A nanobody against the nitrite reductase small subunit

The target was the small subunit of a bacterial nitrite reductase (NAD(P)H).

Target sequence: MINWVRVAASKDVPTNTGLAVEVEDQAVALYKVDGQVYAIEGVCPHAGGPLAEGSLNGCLAMCPWHGWEFDVKTGKCDFNPEIAVKTYPVKEEKGEIFIKI

Starting nanobody (VHH), numbered sequentially rather than by an antibody scheme: EVQLVESGGGLVQPGGSLTLSCAASGFTFTNYFLAWYRQAPGKKRELVAGVNNKGYTYYMDSVKGRFTISRDNAKNSVYLQMNSLRAEDTAVYYCAAGSMGLDLSTYWGQGTLVTVSS

Structure prediction before any mutation:
């Protein structure tokens, strides 16, 4: 995908958890760390848990089902970097968040 | 044999407190995500709080600031401190252990009833 898609207002992204959005039938989780928004695949590869519904600890998003943690900047699982979720490029324009699908 | 044994449930007035305990055996406790779920009559079971192997916690929104999950790896135990209890907290509370490895093993306790009423 080479098009930018508007997915959310930046003000709606919380700082202690994620924001779930759906783009072209894909679950995406948005996170804000130090004022910067990141986007990762919203489905945990372990058991399909909803990553955006868990806690955000620094840059680590924790799946609420089994506690797997993913770095929202890189998509890599904290305990095993060979496991990763997809990441999406993000830009913000006039308070709106766009991701590149 | 894996066992999760809950205790601490009971009848309490609104505004009161209870501590739930769960003693675990039969698995490597430090490799598991420990959680409390609850199920009220006629409702779906819901995740209340969880704690991973590094001590990071999750709470459902309605219990944040009132409930505290903790784990004691030396005693193979997980606890739920419940403060400022409300009638809507009435449910059977279940201790659960989910593998943090590549398998999908989840173990469940039998549950302990918490009733919050005047």
């Amino acid at each position: 995908m080479i098009n930018w898609v508007r997915v959310a207002a930046s003000k709606d992204v919380p700082t202690n958890t994620g924001l779930a959005v759906e783009v072209e039938d894909q679950a995406v989780a948005l996170y804000k760390v130090d004022g910067q928004v990141y986007a990762i695949e919203g489905v945990c590869p372990h058991a399909g848990g909803p990553l955006a519904e868990g806690s955000l600890n620094g840059c680590l998003a924790m799946c609420p089902w089994h506690g797997w943690e993913f770095d929202v900047k890189t998509g890599k699982c904290d305990f095993n970097p060979e496991i990763a979720v997809k990441t999406y490029p993000v830009k913000e324009e006039k308070g709106e968040i766009f991701i590149k699908i | 044999e894996v066992q999760l044994v809950e205790s601490g449930g009971g009848l309490v007035q609104p505004g009161g407190s209870l501590t739930l305990s769960c003693a675990a055996s039969g698995f490597t406790f430090t490799n598991y995500f420990l959680a409390w779920y609850r199920q009220a009559p006629g409702k779906k079971r819901e995740l209340v709080a969880g704690v991973n192997n590094k001590g990071y916690t999750y709470y459902m929104d309605s219990v944040k600031g009132r409930f505290t999950i903790s784990r004691d790896n030396a005693k193979n135990s997980v606890y739920l401190q419940m403060n400022s209890l409300r009638a809507e907290d009435t449910a059977v509370y279940y201790c659960a252990a989910g593998s943090m490895g590549l398998d999908l093993s989840t173990y469940w306790g039998q549950g302990t009833l918490v009733t919050v009423s005047s």

Every structure and outcome described here was computed, and none was measured.

Design 1. Mutating the binder's Met100 to Ile, in CDR3, was predicted to impair binding relative to the starting design. A flexible side chain gave way to a stiffer, branched one of similar size. Neither nanobody could be placed reliably on the target, so no contact could account for the difference.

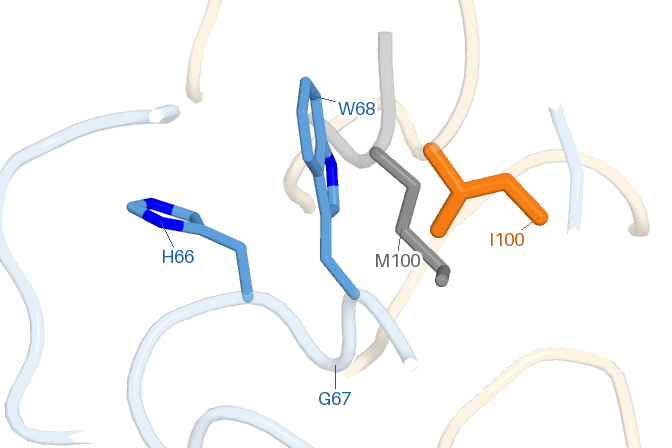
Met100 to Ile near target His66, Gly67 and Trp68, with the old side chain in gray, the new one in orange and the target's residues in blue. In every panel, a dashed line is a polar contact in that particular model; the text counts only contacts that most of the models share.

Design 2. Two CDR3 mutations, Ser99 to Asp and Leu104 to Phe, together gave a predicted loss against the starting design. They added a negative charge and an aromatic ring to the loop. The binding mode remained uncertain, and the effects of the two could not be separated.

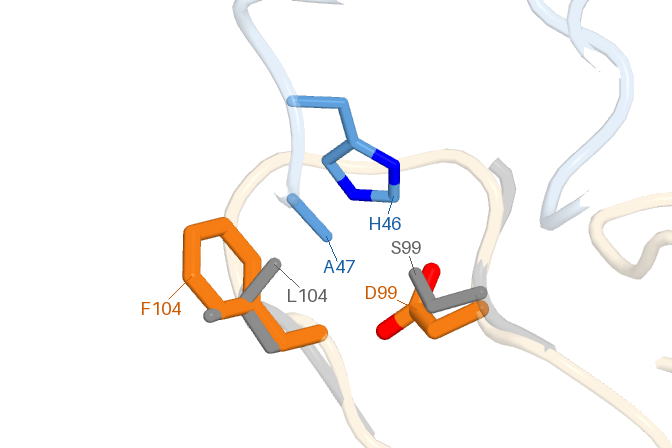
Ser99 to Asp and Leu104 to Phe, with target His46 and Ala47.

Design 3. With Lys54 to Ser in CDR2, the nanobody was predicted to bind more weakly than the starting design. Losing a positive charge may have been unhelpful against an acidic target, but there was no dependable model of the complex to support that inference.

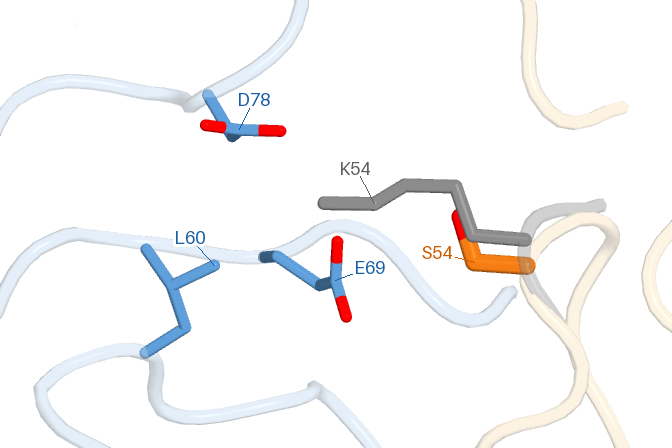
Lys54 to Ser, with target Leu60, Glu69 and Asp78.

Design 4. Ser99 to Arg, in CDR3, was predicted to impair binding. A long, positively charged side chain replaced a small polar one, and the nanobody still had no well-defined position on the target.

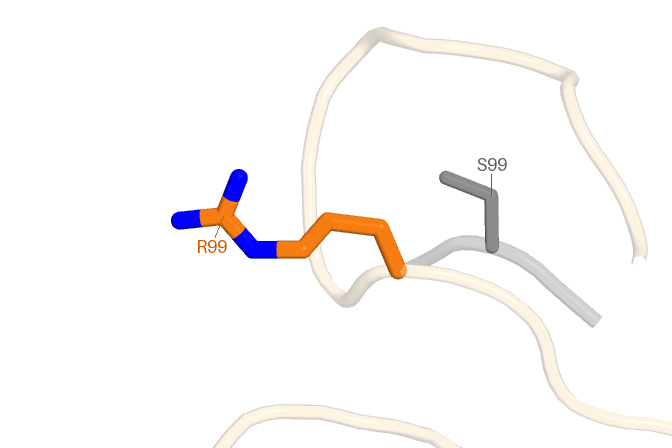
Ser99 to Arg, with no target residue near enough to be drawn.

Design 5. At the same position, Ser99 to Leu brought a predicted loss. Both a charged and a hydrophobic replacement had now fared worse than serine, perhaps because the loop preferred a small residue there. No reliable contacts were available to explain it.

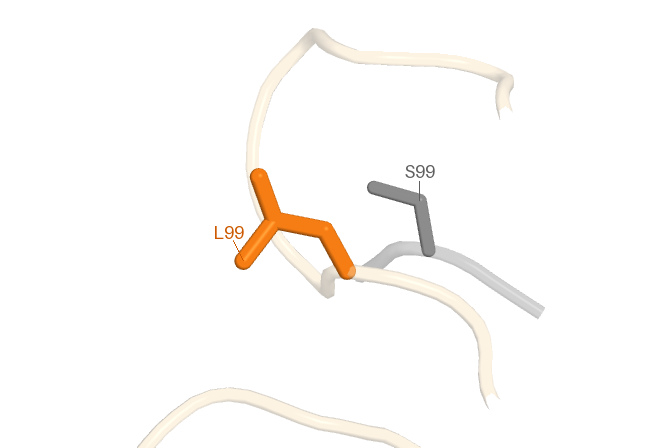
Ser99 to Leu, with no target residue within drawing distance.

Design 6. Gly98 to Phe, in CDR3, left predicted binding about the same. The large increase in side-chain size did not settle how the two proteins met, and the starting nanobody remained the best design so far.

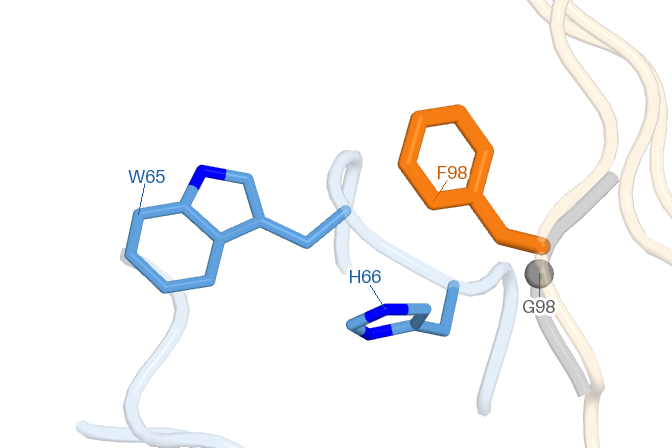
Gly98 to Phe, with target Trp65 and His66.

Design 7. Tyr56 to Thr, in CDR2, produced a large predicted gain. For the first time, the nanobody took up a well-defined position, with its Thr56 lying against target Met62 and Glu69 and forming a hydrogen bond to Glu69. Threonine offers a hydroxyl for a carboxylate and a methyl group for a nonpolar neighbor. Tyrosine also has a hydroxyl, but its bulky, rigid ring may not have fitted this arrangement. The mutation was carried forward.

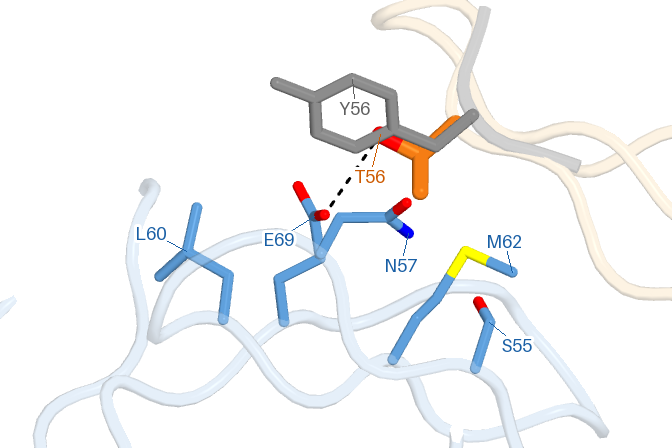
Tyr56 to Thr, with target Ser55, Asn57, Leu60, Met62 and Glu69.

Design 8. Adding Tyr58 to Lys, in CDR2, gave a nanobody predicted to bind much more weakly than design 7. The binder's Tyr58 had rested on target Gly54 and Pro64, and with lysine the complex could no longer be modelled with confidence. Glycine and proline present surfaces well suited to an aromatic ring, which a slender, charged chain probably could not cover.

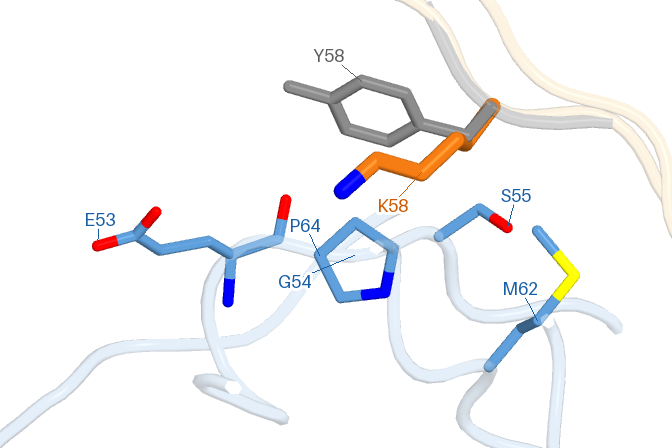
Tyr58 to Lys, superimposed on the earlier design's pose, with target Glu53, Gly54, Ser55, Met62 and Pro64.

Design 9. Asn52 to Tyr in CDR2, combined with Met100 to Gly in CDR3, was predicted to impair binding severely. The binder's Asn52 had touched target Met62 and Gly67, with hydrogen bonds to the Gly67 backbone and to Glu69. Its Met100 had lain against target Gly67 and Trp68, with a hydrogen bond from its own backbone to Trp68. The variant had no clear binding mode. Crowding at position 52, loss of nonpolar surface at position 100, or both could have been responsible.

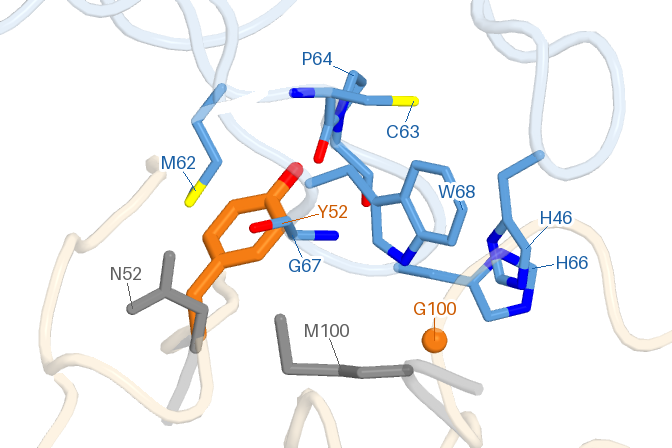
Asn52 to Tyr and Met100 to Gly, superimposed on the earlier design's pose, with target residues including Met62, Gly67 and Trp68.

Design 10. The CDR2 pair Asn52 to His and Tyr58 to Ser gave a large predicted loss. The nanobody's placement again became uncertain. Histidine may have been unable to reproduce the asparagine's hydrogen bonds to target Gly67 and Glu69, while serine lacked the ring that had covered target Gly54 and Pro64. Neither mutation was tested alone, and design 7 remained the best design so far.

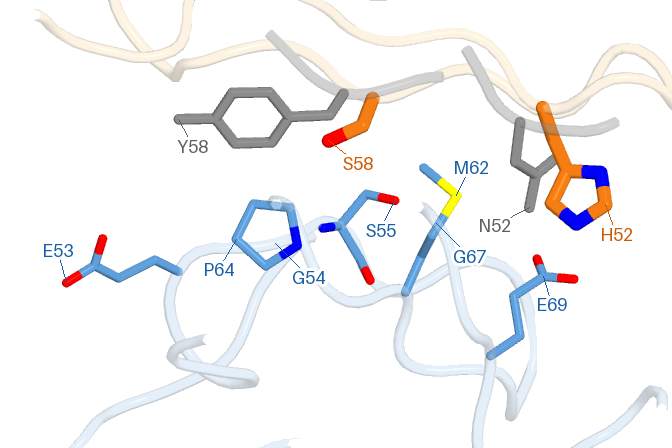
Asn52 to His and Tyr58 to Ser, with target residues including Gly54, Met62, Pro64, Gly67 and Glu69.

Design 11. With Phe33 to Tyr in CDR1, the nanobody was predicted to bind more tightly than design 7. The phenylalanine had contacted target Met62 and the loop of Pro64, Trp65, His66 and Gly67. Tyrosine gave up Met62, kept the loop contacts and added a hydrogen bond to the backbone of Pro64. The likely benefit was a hydroxyl that satisfied a backbone polar group while the ring stayed against the loop. Tyr33 was carried forward alongside Thr56.

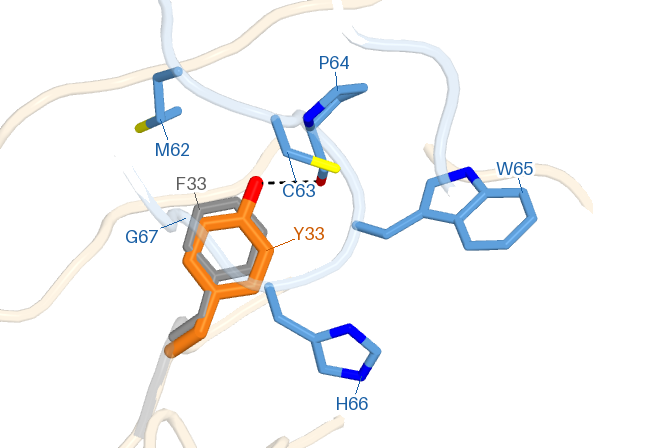
Phe33 to Tyr, with the target stretch from Met62 to Gly67.

Design 12. Thr56 to Arg in CDR2 and Gly98 to Leu in CDR3 were together predicted to improve binding over design 11. Threonine had touched target Met62 and hydrogen-bonded to Glu69, whereas arginine lay against Glu69 and formed a salt bridge with it. Leucine made substantial contact with target His66, which glycine had only grazed. Elsewhere, the binder's Met100 picked up contact with target Trp68, its Lys54 lost a salt bridge to target Glu69, and its Asp103 lost a backbone hydrogen bond to target His46. Either the new charge pair or the fuller packing could have helped, and both mutations were carried forward.

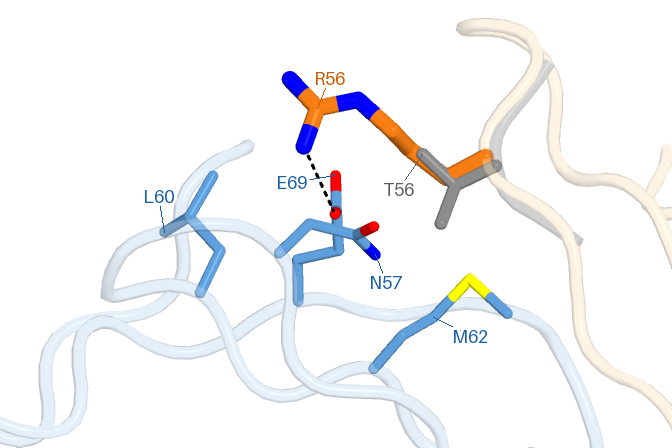
Thr56 to Arg, with target Asn57, Leu60, Met62 and Glu69.

Design 13. Leu98 to Ile and Leu104 to Tyr, both in CDR3, led to a large predicted loss against design 12. Isoleucine still met target His66. The binder's Leu104 had touched target His46 and Ala47, while tyrosine kept only His46 and added a hydrogen bond to its backbone. The binder's Lys54 also regained its salt bridge to target Glu69. These added polar contacts evidently did not offset the cost, which this design alone could not assign to either mutation.

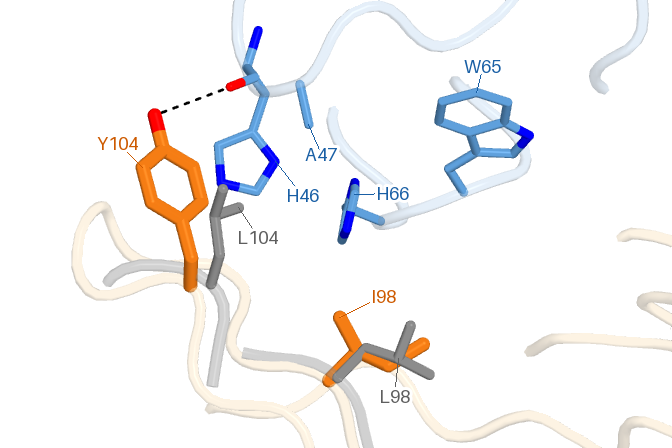
Leu98 to Ile and Leu104 to Tyr, with target His46, Ala47, Trp65 and His66.

Design 14. A nanobody carrying Tyr33 to Phe in CDR1 and Leu104 to Pro in CDR3 was predicted to bind more weakly than the best design so far. Phenylalanine recovered contact with target Met62 but lost the hydrogen bond to the Pro64 backbone. Proline kept the contacts with target His46 and Ala47 and also reached His66. Design 11 suggested that the missing hydroxyl contributed to the loss, although proline's constraint on the loop may have mattered too.

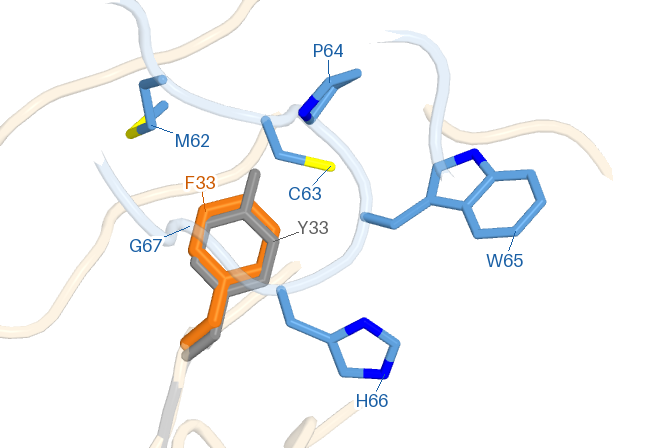
Tyr33 to Phe, with the target stretch from Met62 to Gly67.

Design 15. Arg56 to Leu, in CDR2, was predicted to impair binding. Leucine lay against target Asn57 and Glu69 but could not replace the arginine's salt bridge. The binder's Lys54 paired with Glu69 instead, without making up the difference. A purely nonpolar side chain was probably a poor neighbor for these polar target residues.

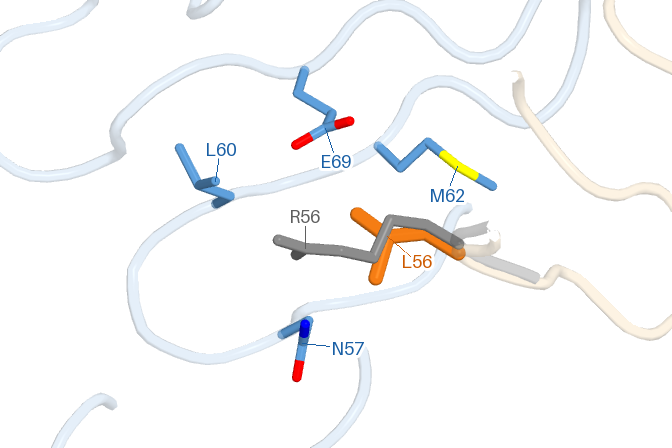
Arg56 to Leu, with target Asn57, Leu60, Met62 and Glu69.

Design 16. On its own, Leu98 to Ile in CDR3 gave a large predicted loss. Both isomers touched target His66, so the contacts did not explain the result. Isoleucine branches closer to the backbone, which may have altered the loop's shape or its fit against the histidine. This mutation could therefore have been enough to cause the loss in design 13, leaving the effect of Tyr104 unresolved.

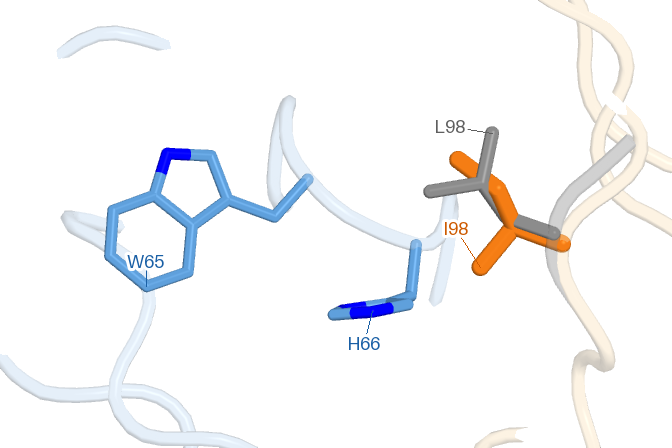
Leu98 to Ile, with target Trp65 and His66.

Design 17. After Arg56 to Ser in CDR2, predicted binding was essentially unchanged. Serine formed a hydrogen bond to target Glu69 in place of the salt bridge, and the binder's Lys54 resumed its own salt bridge with that glutamate. Lys54 had done the same in the leucine variant, so the difference probably lay in having a polar partner for Glu69 at position 56, whether charged or not. Arg56 was retained.

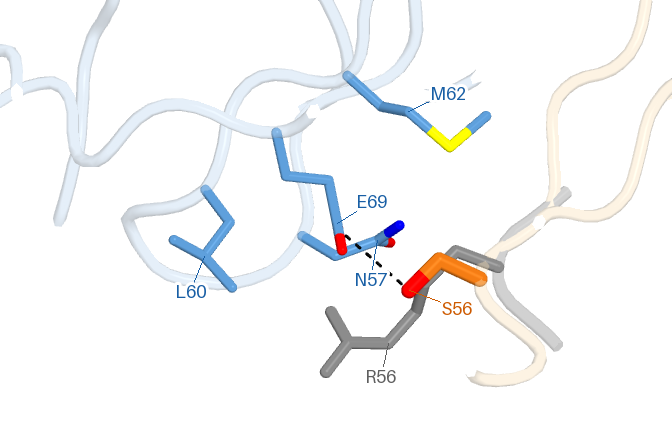
Arg56 to Ser, with target Asn57, Leu60, Met62 and Glu69.

Design 18. With Leu98 to Tyr in CDR3, the nanobody was predicted to bind far more weakly. Tyrosine still touched target His66, but packing was lost between binder Arg56 and target Glu69, binder Met100 and target Trp68, and binder Leu104 and target Ala47. Such scattered losses suggested that the larger ring had pushed other parts of the interface out of place.

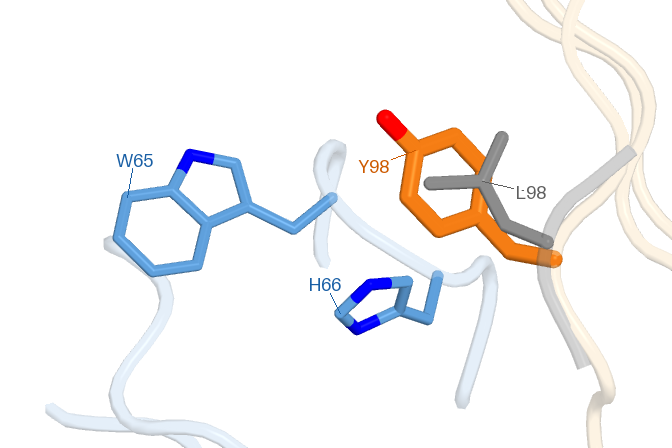
Leu98 to Tyr, with target Trp65 and His66.

The best design overall was design 12, which differed from the start by Phe33 to Tyr, Tyr56 to Arg and Gly98 to Leu. It was predicted to bind far more tightly than the starting nanobody, and its interface was modelled with confidence.

Final sequence: EVQLVESGGGLVQPGGSLTLSCAASGFTFTNYYLAWYRQAPGKKRELVAGVNNKGRTYYMDSVKGRFTISRDNAKNSVYLQMNSLRAEDTAVYYCAALSMGLDLSTYWGQGTLVTVSS

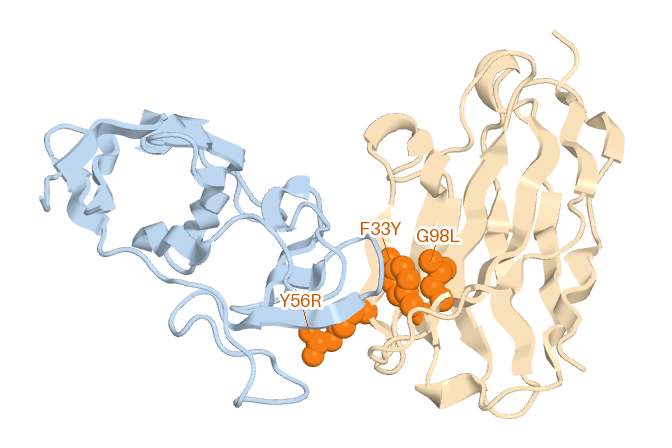
The whole final complex, with the target in pale blue, the binder in pale orange and the side chains that differ from the start as orange spheres.

The predictions favored a binder that covered the target's loop from Pro64 to Gly67 with closely fitting side chains and hydrogen-bonded to its backbone. The binder's Tyr33 did both and was preferred to phenylalanine, while its compact, polar Asn52 bonded to the Gly67 backbone. The aromatic Tyr58 and framework Leu47 of the binder lay against target Pro64. In CDR3, nonpolar side chains carried the packing: Leu98 on target His66, Met100 and Leu102 on target Trp68, and Leu104 on target His46 and Ala47. The backbones of binder Thr57, Met100 and Gly101 added hydrogen bonds to target Ser55, Trp68 and His46, respectively.

Opposite the target's acidic residues, the predictions favored polar partners. Arginine, serine or threonine at binder position 56 engaged target Glu69, and in the final design the binder's Lys54 paired with target Asp78. The clearest things to avoid in the binder were tyrosine or leucine at 56, lysine at 58, and isoleucine or tyrosine in place of Leu98. Replacing Asn52, Met100 or Leu104 was also disfavored, although that evidence came from paired mutations or from complexes whose geometry was uncertain.